The target is a DUF1330 domain-containing protein from Pseudomonadota.

Target sequence: MAAFVVVEMEVKDPAAKDRYSKAAGPTIKEFGGEFVAAGAWTQLAGDPGLKNGGIIRFESREQALAWYNSPSYQAALADRDAGMTCRFHLIG

Starting nanobody, numbered sequentially along the chain: QVQLQESGGGLVQPGGSLRLSCAASGDLPSDAVMGWYRQSPGKQRELVATIFSSGSTHHVYSVKGRFTISRENAKNAWYLQMNSLKPEDTGVYYCHAMSLSGKYSWGQGTQVTVSS

The predicted pose of the binder on its target:
Amino acid sequence: MAAFVVVEMEVKDPAAKDRYSKAAGPTIKEFGGEFVAAGAWTQLAGDPGLKNGGIIRFESREQALAWYNSPSYQAALADRDAGMTCRFHLIG
Amino acid sequence: QVQLQESGGGLVQPGGSLRLSCAASGDLPSDAVMGWYRQSPGKQRELVATIFSSGSTHHVYSVKGRFTISRENAKNAWYLQMNSLKPEDTGVYYCHAMSLSGKYSWGQGTQVTVSS
């Protein structure tokens, strides 16, 4: 059963975000993931939220969790947290 | 804490083959995800291949078709068969196991050197 990591974010430091993206992007494919949507989004209702995001599809919940907790992805977290405010959720 | 031990590294000529083994001391959790990573000189440690608790595998593009990860649950072991080795494959290879909650163990590493 497919699983989805839903990311919302706002850039804090473009240089750190760039380093995160270069390090983290390949890790998604290594665990069988793919972006199915990404970019700025329009809030249709609710309290103010972050203005950008993406949806990453994995073949299973197991693959999504293995990716998130992988040494390769975790190594990018310092740059992620310096570069952006973000929320990550898993559906699946 | 599970402890991991690699074996099977060595020196090999381009085009050759090696089989790396990882043995775990103690029981791995049923949701364990096992992998092989490598660190080439001057580079960061990088993923090579993963085998999931389901038995599904994933190999990074640079080794696809040449390397195969497998596991042997009865022996608490997993393997990396490395064929058609290239000088670019030179590095220290580490086995890795983690639960889906993020608890993990690394092996100490085994050297693979591919040169003429």

All structures and binding outcomes described here are computed, and none has been measured.

What happens when the starting nanobody takes the swaps M34L/S56R/M98L? Its Met34 and Ser56 have no steady contact with the target, while Met98, in CDR3, rests against target Ala66, Asn69 and Ser70.

Prediction: The modelled interaction gets weaker, and the design has no reliable placement on the target. Met98 is the natural suspect, since it is the one making contacts, but the swaps come together and their effects cannot be separated.

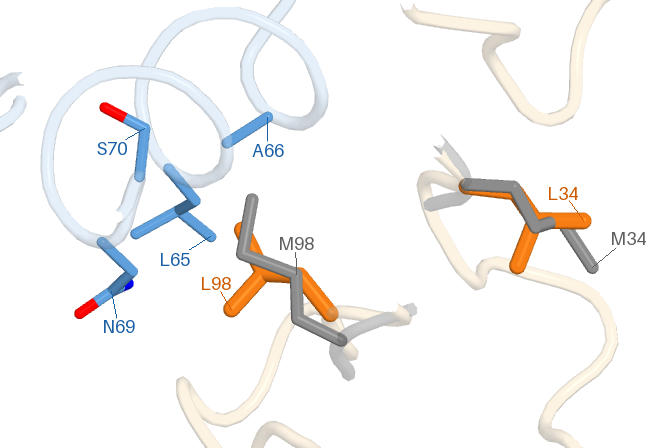
M98L and M34L with target Leu65, Ala66, Asn69 and Ser70, showing old side chains in gray, new ones in orange and target residues in blue. In every panel, a dashed line is a polar contact in that particular model; some don't hold up in repeat predictions, and the text doesn't count them.

How does S53L fare? Binder Ser53, in CDR2, hydrogen bonds to target Glu62, partly through a backbone contact.

Prediction: Leucine weakens the modelled interaction, and no clear binding position emerges. Its side chain cannot donate a hydrogen bond, so it may be a poor neighbour for the charged glutamate.

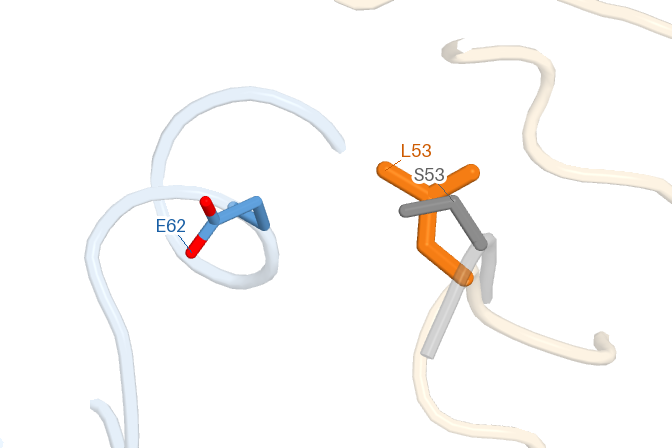
S53L beside target Glu62.

What comes of V33I/M34L/S56R? In CDR1, Val33 touches target Ala66, whereas binder Met34 and Ser56 make no lasting contact.

Prediction: The result is a weaker modelled interaction with an uncertain pose. Isoleucine might crowd target Ala66, but M34L/S56R also appears in the first design and could be responsible both times.

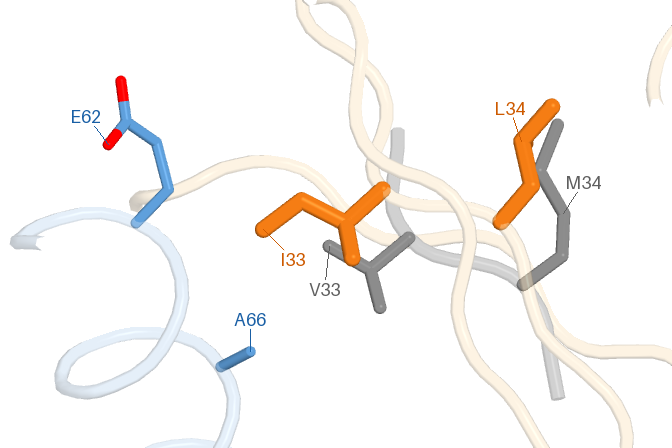
V33I and M34L with target Glu62 and Ala66.

What does G102S do? Gly102, in CDR3, only grazes target Asn69.

Prediction: The modelled interaction weakens, and the nanobody cannot be placed with confidence. So faint a contact explains little. Glycine allows backbone shapes that other residues resist, and the loop may need one of them.

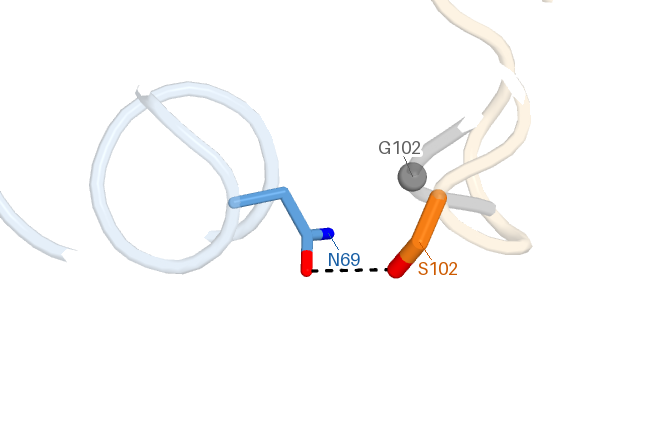
G102S near target Asn69.

Which way does H58Y move things? His58, in CDR2, lies against target Glu30 and hydrogen bonds to the backbone of target Lys29 and Glu30.

Prediction: With tyrosine, the modelled interaction is weaker and the pose unresolved. The longer ring may not fit so close to the target's backbone. The starting nanobody remains the running best.

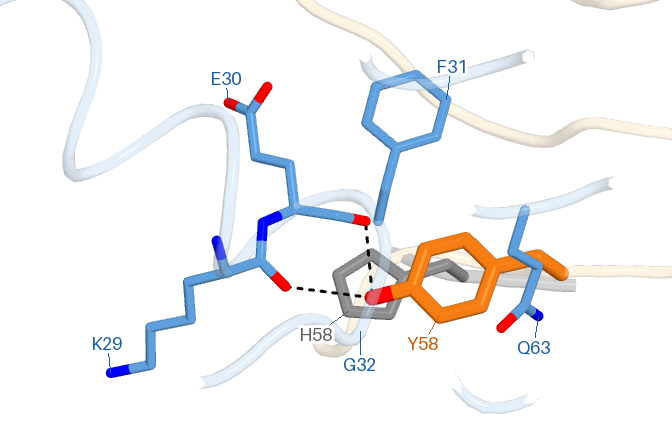
H58Y with target Lys29, Glu30, Phe31 and Gln63.

What follows from F52L/H58N/S101Q? In CDR2, Phe52 spans target Phe31, Glu62, Gln63 and Ala66, and His58 engages target Lys29 and Glu30. Ser101, in CDR3, brushes target Asn69.

Prediction: The modelled interaction gets stronger, and this design becomes the running best. Leu52 keeps contact with target Glu62 and Gln63. Asn58 gives up the backbone bonds, settles against target Glu30 and Phe31, and hydrogen bonds to target Gln63, while Gln101 still just brushes target Asn69. The smaller CDR2 side chains may make room for the new polar bond, though no single swap can take the credit.

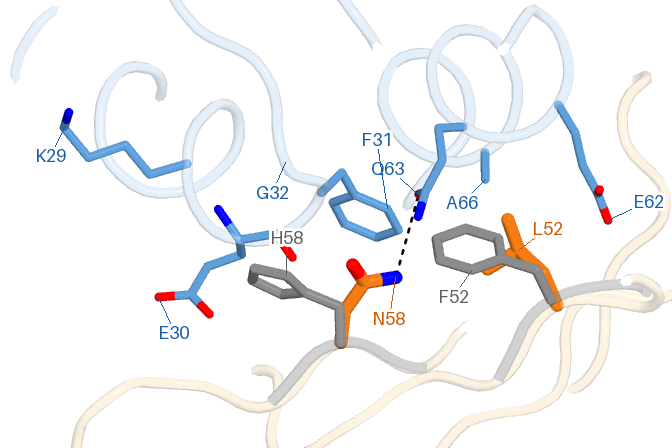
F52L and H58N with target Glu30, Phe31, Glu62, Gln63 and Ala66.

What is the effect of L52G on this running best? Binder Leu52 sits against target Glu62 and Gln63.

Prediction: A much weaker modelled interaction results, with no dependable pose. Removing the side chain probably leaves a gap against the target helix and may loosen CDR2.

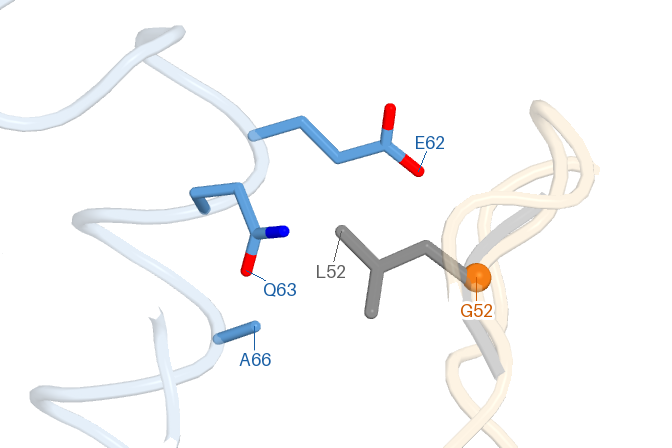
L52G laid onto the earlier design's pose, with target Glu62, Gln63 and Ala66.

How does H59R compare? His59, in CDR2, has no consistent contact with the target.

Prediction: Arginine strengthens the modelled interaction and is carried forward. Arg59 only skims target Glu30, so direct contact hardly explains the gain. Attraction between its positive charge and the glutamate is plausible, since charges can act without close packing.

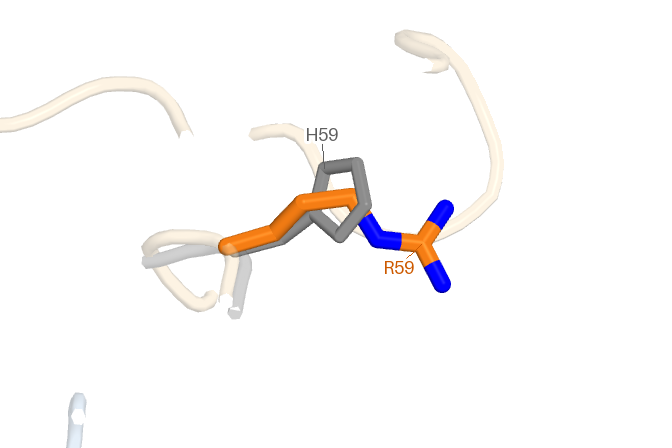
H59R, with no target residue close enough to be drawn.

What happens with N58Y? Binder Asn58 touches target Glu30 and Phe31 and hydrogen bonds to target Gln63.

Prediction: The modelled interaction gets weaker. Tyr58 keeps all those contacts and also presses on target Gln63, so the contacts do not account for the loss. Tyrosine has now lost to both histidine and asparagine here, which suggests that the site suits a more compact polar residue.

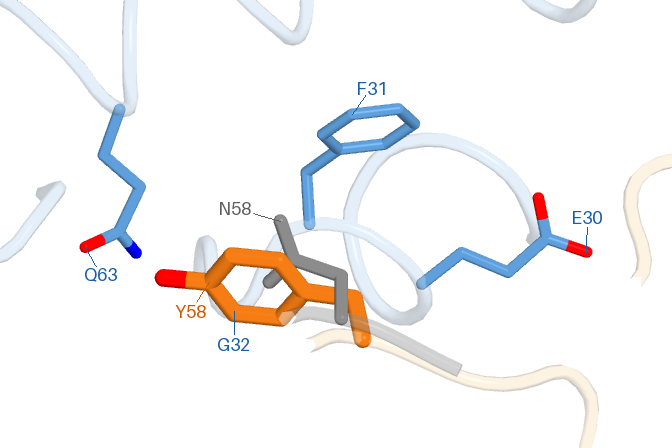
N58Y with target Glu30, Phe31 and Gln63.

Where does L52I/S56V/L100R lead? Binder Leu52 meets target Glu62 and Gln63, and binder Ser56 grazes that same glutamine. Leu100, in CDR3, lies on target Glu62, Leu65 and Ala66 and makes a backbone hydrogen bond to target Asn69.

Prediction: The modelled interaction becomes far weaker, and the binding position is unclear. Arginine might seem a partner for target Glu62, but it could also put a charge against the nonpolar Leu65 and Ala66. Either of the other swaps may contribute as well.

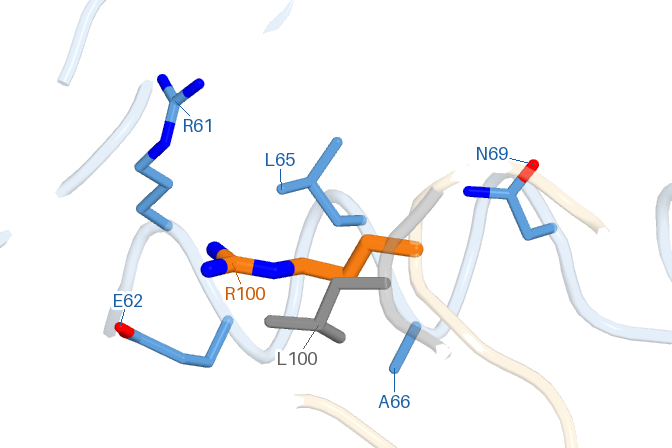
L100R laid onto the earlier design's pose, with target Arg61, Glu62, Leu65, Ala66 and Asn69.

What does M98L do on its own? Binder Met98 reaches across target Ala66, Asn69 and Ser70.

Prediction: This swap greatly weakens the modelled interaction. Leu98 touches only target Asn69. Although both residues are hydrophobic, leucine is shorter and branched, and it probably cannot follow the surface as methionine does.

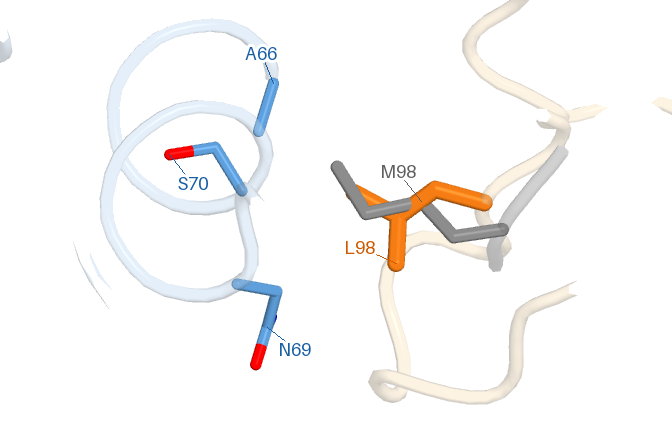
M98L with target Ala66, Asn69 and Ser70.

And what about M98F? The running best still has Met98 against target Ala66, Asn69 and Ser70.

Prediction: The modelled interaction comes out weaker. Phe98 keeps those contacts and adds target Pro71, but binder Leu100 loses its packing with target Glu62 and Ala66 and its backbone bond to target Asn69. The rigid ring seems to gain its place at a neighbour's expense.

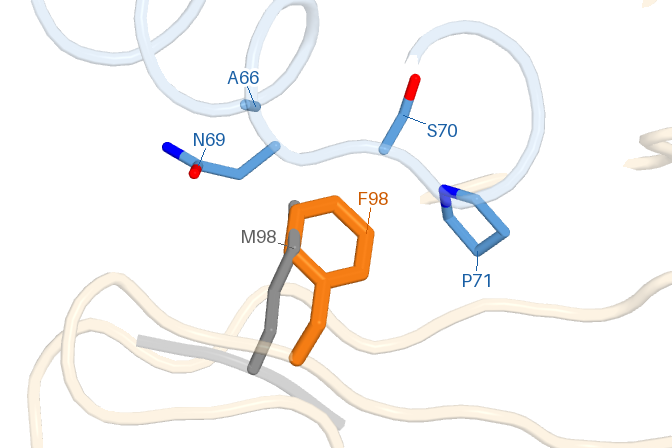
M98F with target Ala66, Asn69, Ser70 and Pro71.

How does the running best respond to G102N? Its Gly102 makes only glancing contact with target Asn69.

Prediction: Asparagine leaves the modelled interaction much weaker, without a trustworthy pose. Together with the serine result, this suggests that CDR3 needs either glycine's flexibility or its lack of bulk.

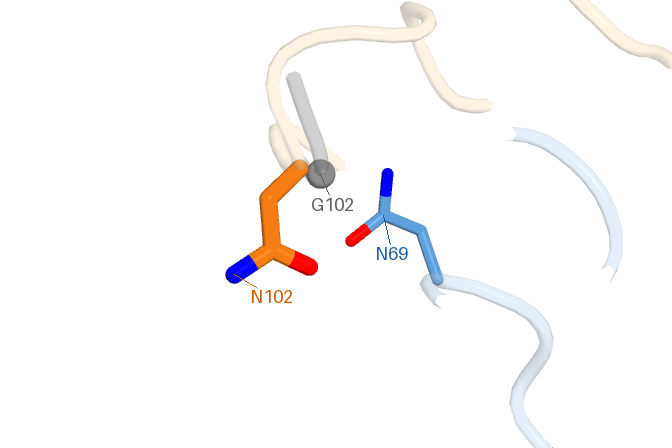
G102N near target Asn69.

What comes of L52I alone? Binder Leu52 leans on target Glu62 and Gln63.

Prediction: The modelled interaction weakens sharply. Ile52 retains target Gln63 but loses Glu62. Isoleucine has the same atoms as leucine but branches nearer the backbone, so shape is the likely cause. This swap could be enough to explain the earlier L52I/S56V/L100R outcome, leaving the effect of Arg100 unknown.

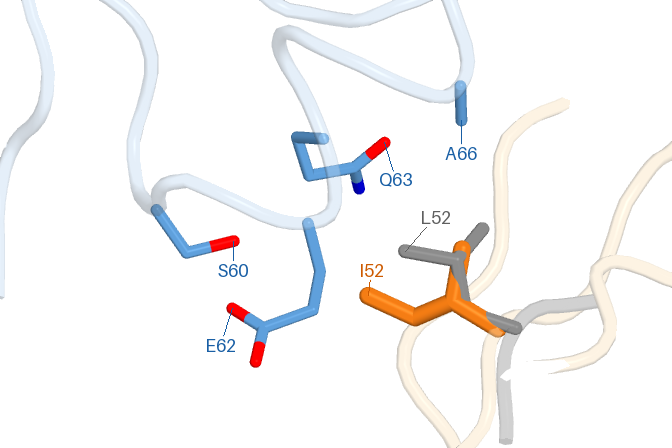
L52I with target Ser60, Glu62, Gln63 and Ala66.

How does L52V/S56T/H96I fare? Binder Leu52 contacts target Glu62 and Gln63, binder Ser56 skims the latter, and His96, in CDR3, rests on target Pro71.

Prediction: The design gives a far weaker modelled interaction and finds no convincing position. Valine branches early, like isoleucine, and may share its difficulty at position 52. Losing the histidine ring against the proline could matter too, but no swap is isolated here.

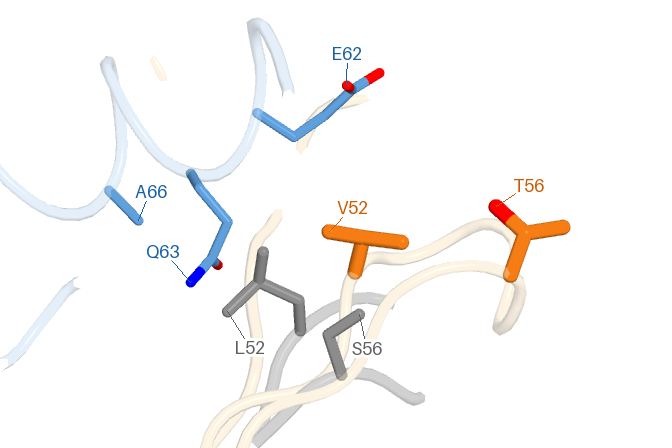
L52V and S56T with target Glu62, Gln63 and Ala66.

What does S53H change? Binder Ser53 bonds to target Glu62 in the starting nanobody, but it has no steady target contact in the running best.

Prediction: The modelled interaction grows stronger, and His53 joins the running best. It makes a backbone hydrogen bond to target Glu62, while binder Val33 loses contact with target Ala66. Because the bond involves backbone, histidine may help by positioning the loop, with a polar ring that suits the nearby glutamate better than leucine would.

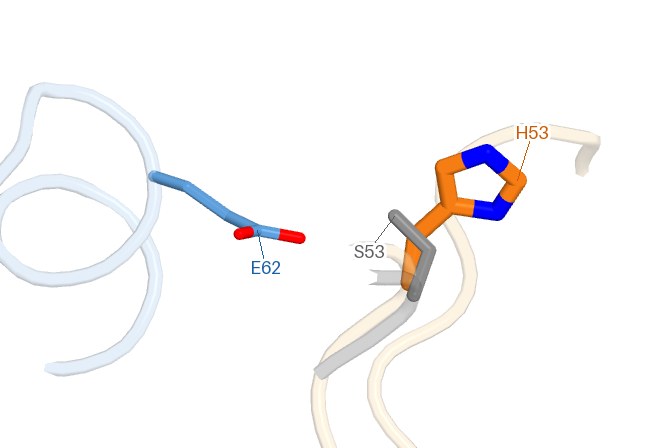
S53H beside target Glu62.

What happens when L52F/H53S/Q101S restores the starting residues at those positions? Binder Leu52 now touches target Glu62, Gln63 and Ala66, His53 has its backbone bond to target Glu62, and Gln101 brushes target Asn69.

Prediction: The modelled interaction gets much weaker, so the running best stands. Phe52 adds target Phe31, Ser53 bonds to target Glu62 as it does at the start, and Ser101 grazes target Asn69. Binder Val33 and Leu47 regain target Ala66 and Phe31, respectively. However, binder Thr50 and Asn58 both lose target Phe31, and Asn58 trades its bond to target Gln63 for one to the backbone of target Glu30. The larger ring at position 52 may disturb this arrangement, though the swaps are not tested separately.

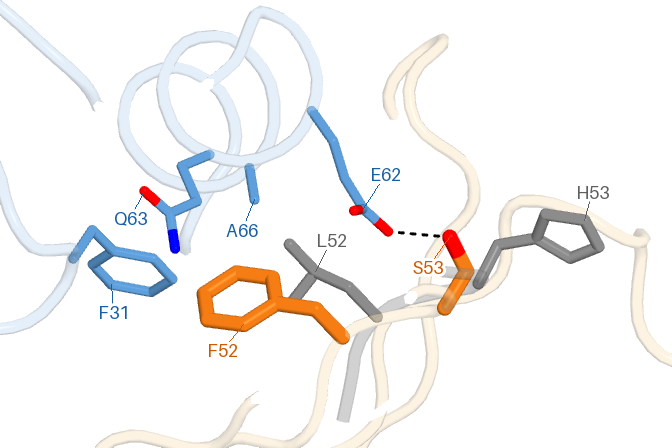
L52F and H53S with target Phe31, Glu62, Gln63 and Ala66.

The best design overall carries F52L/S53H/H58N/H59R/S101Q. Its modelled interaction is far stronger than that of the starting nanobody, and its interface is predicted with moderate confidence.

Final sequence: QVQLQESGGGLVQPGGSLRLSCAASGDLPSDAVMGWYRQSPGKQRELVATILHSGSTNRVYSVKGRFTISRENAKNAWYLQMNSLKPEDTGVYYCHAMSLQGKYSWGQGTQVTVSS

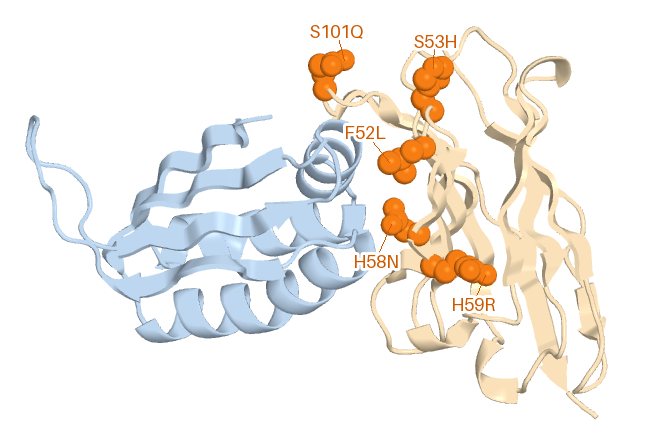
The whole final complex, with the target in pale blue, the binder in pale orange and the side chains that differ from the start as orange spheres.

The predictions favor a binder that meets this largely helical site with closely fitted side chains from CDR2 and CDR3. In CDR2, they favor leucine at 52 against target Glu62, Gln63 and Ala66, with polar residues around it. His53 and Ser54 hydrogen bond to target Glu62, and the compact Asn58 touches target Phe31 while bonding to target Gln63. Arginine is preferred to histidine at 59, possibly for its charge.

In CDR3, the predictions favor a flexible methionine at 98 across target Ala66, Asn69 and Ser70, and glycine at 102. Binder Leu100 covers target Glu62, Leu65 and Ala66 and makes a backbone bond to target Asn69, while binder His96 and the framework residues Tyr37 and Trp106 gather around target Pro71. None of those residues is varied alone, so the case for keeping them rests mainly on their modelled contacts.

The swaps to avoid, by these predictions, are glycine or an early-branching side chain at 52, leucine at 53, tyrosine at 58, leucine or phenylalanine at 98, and serine or asparagine at 102. On this surface, a side chain appears to do best when it fits its own site and leaves room for its neighbours' hydrogen bonds.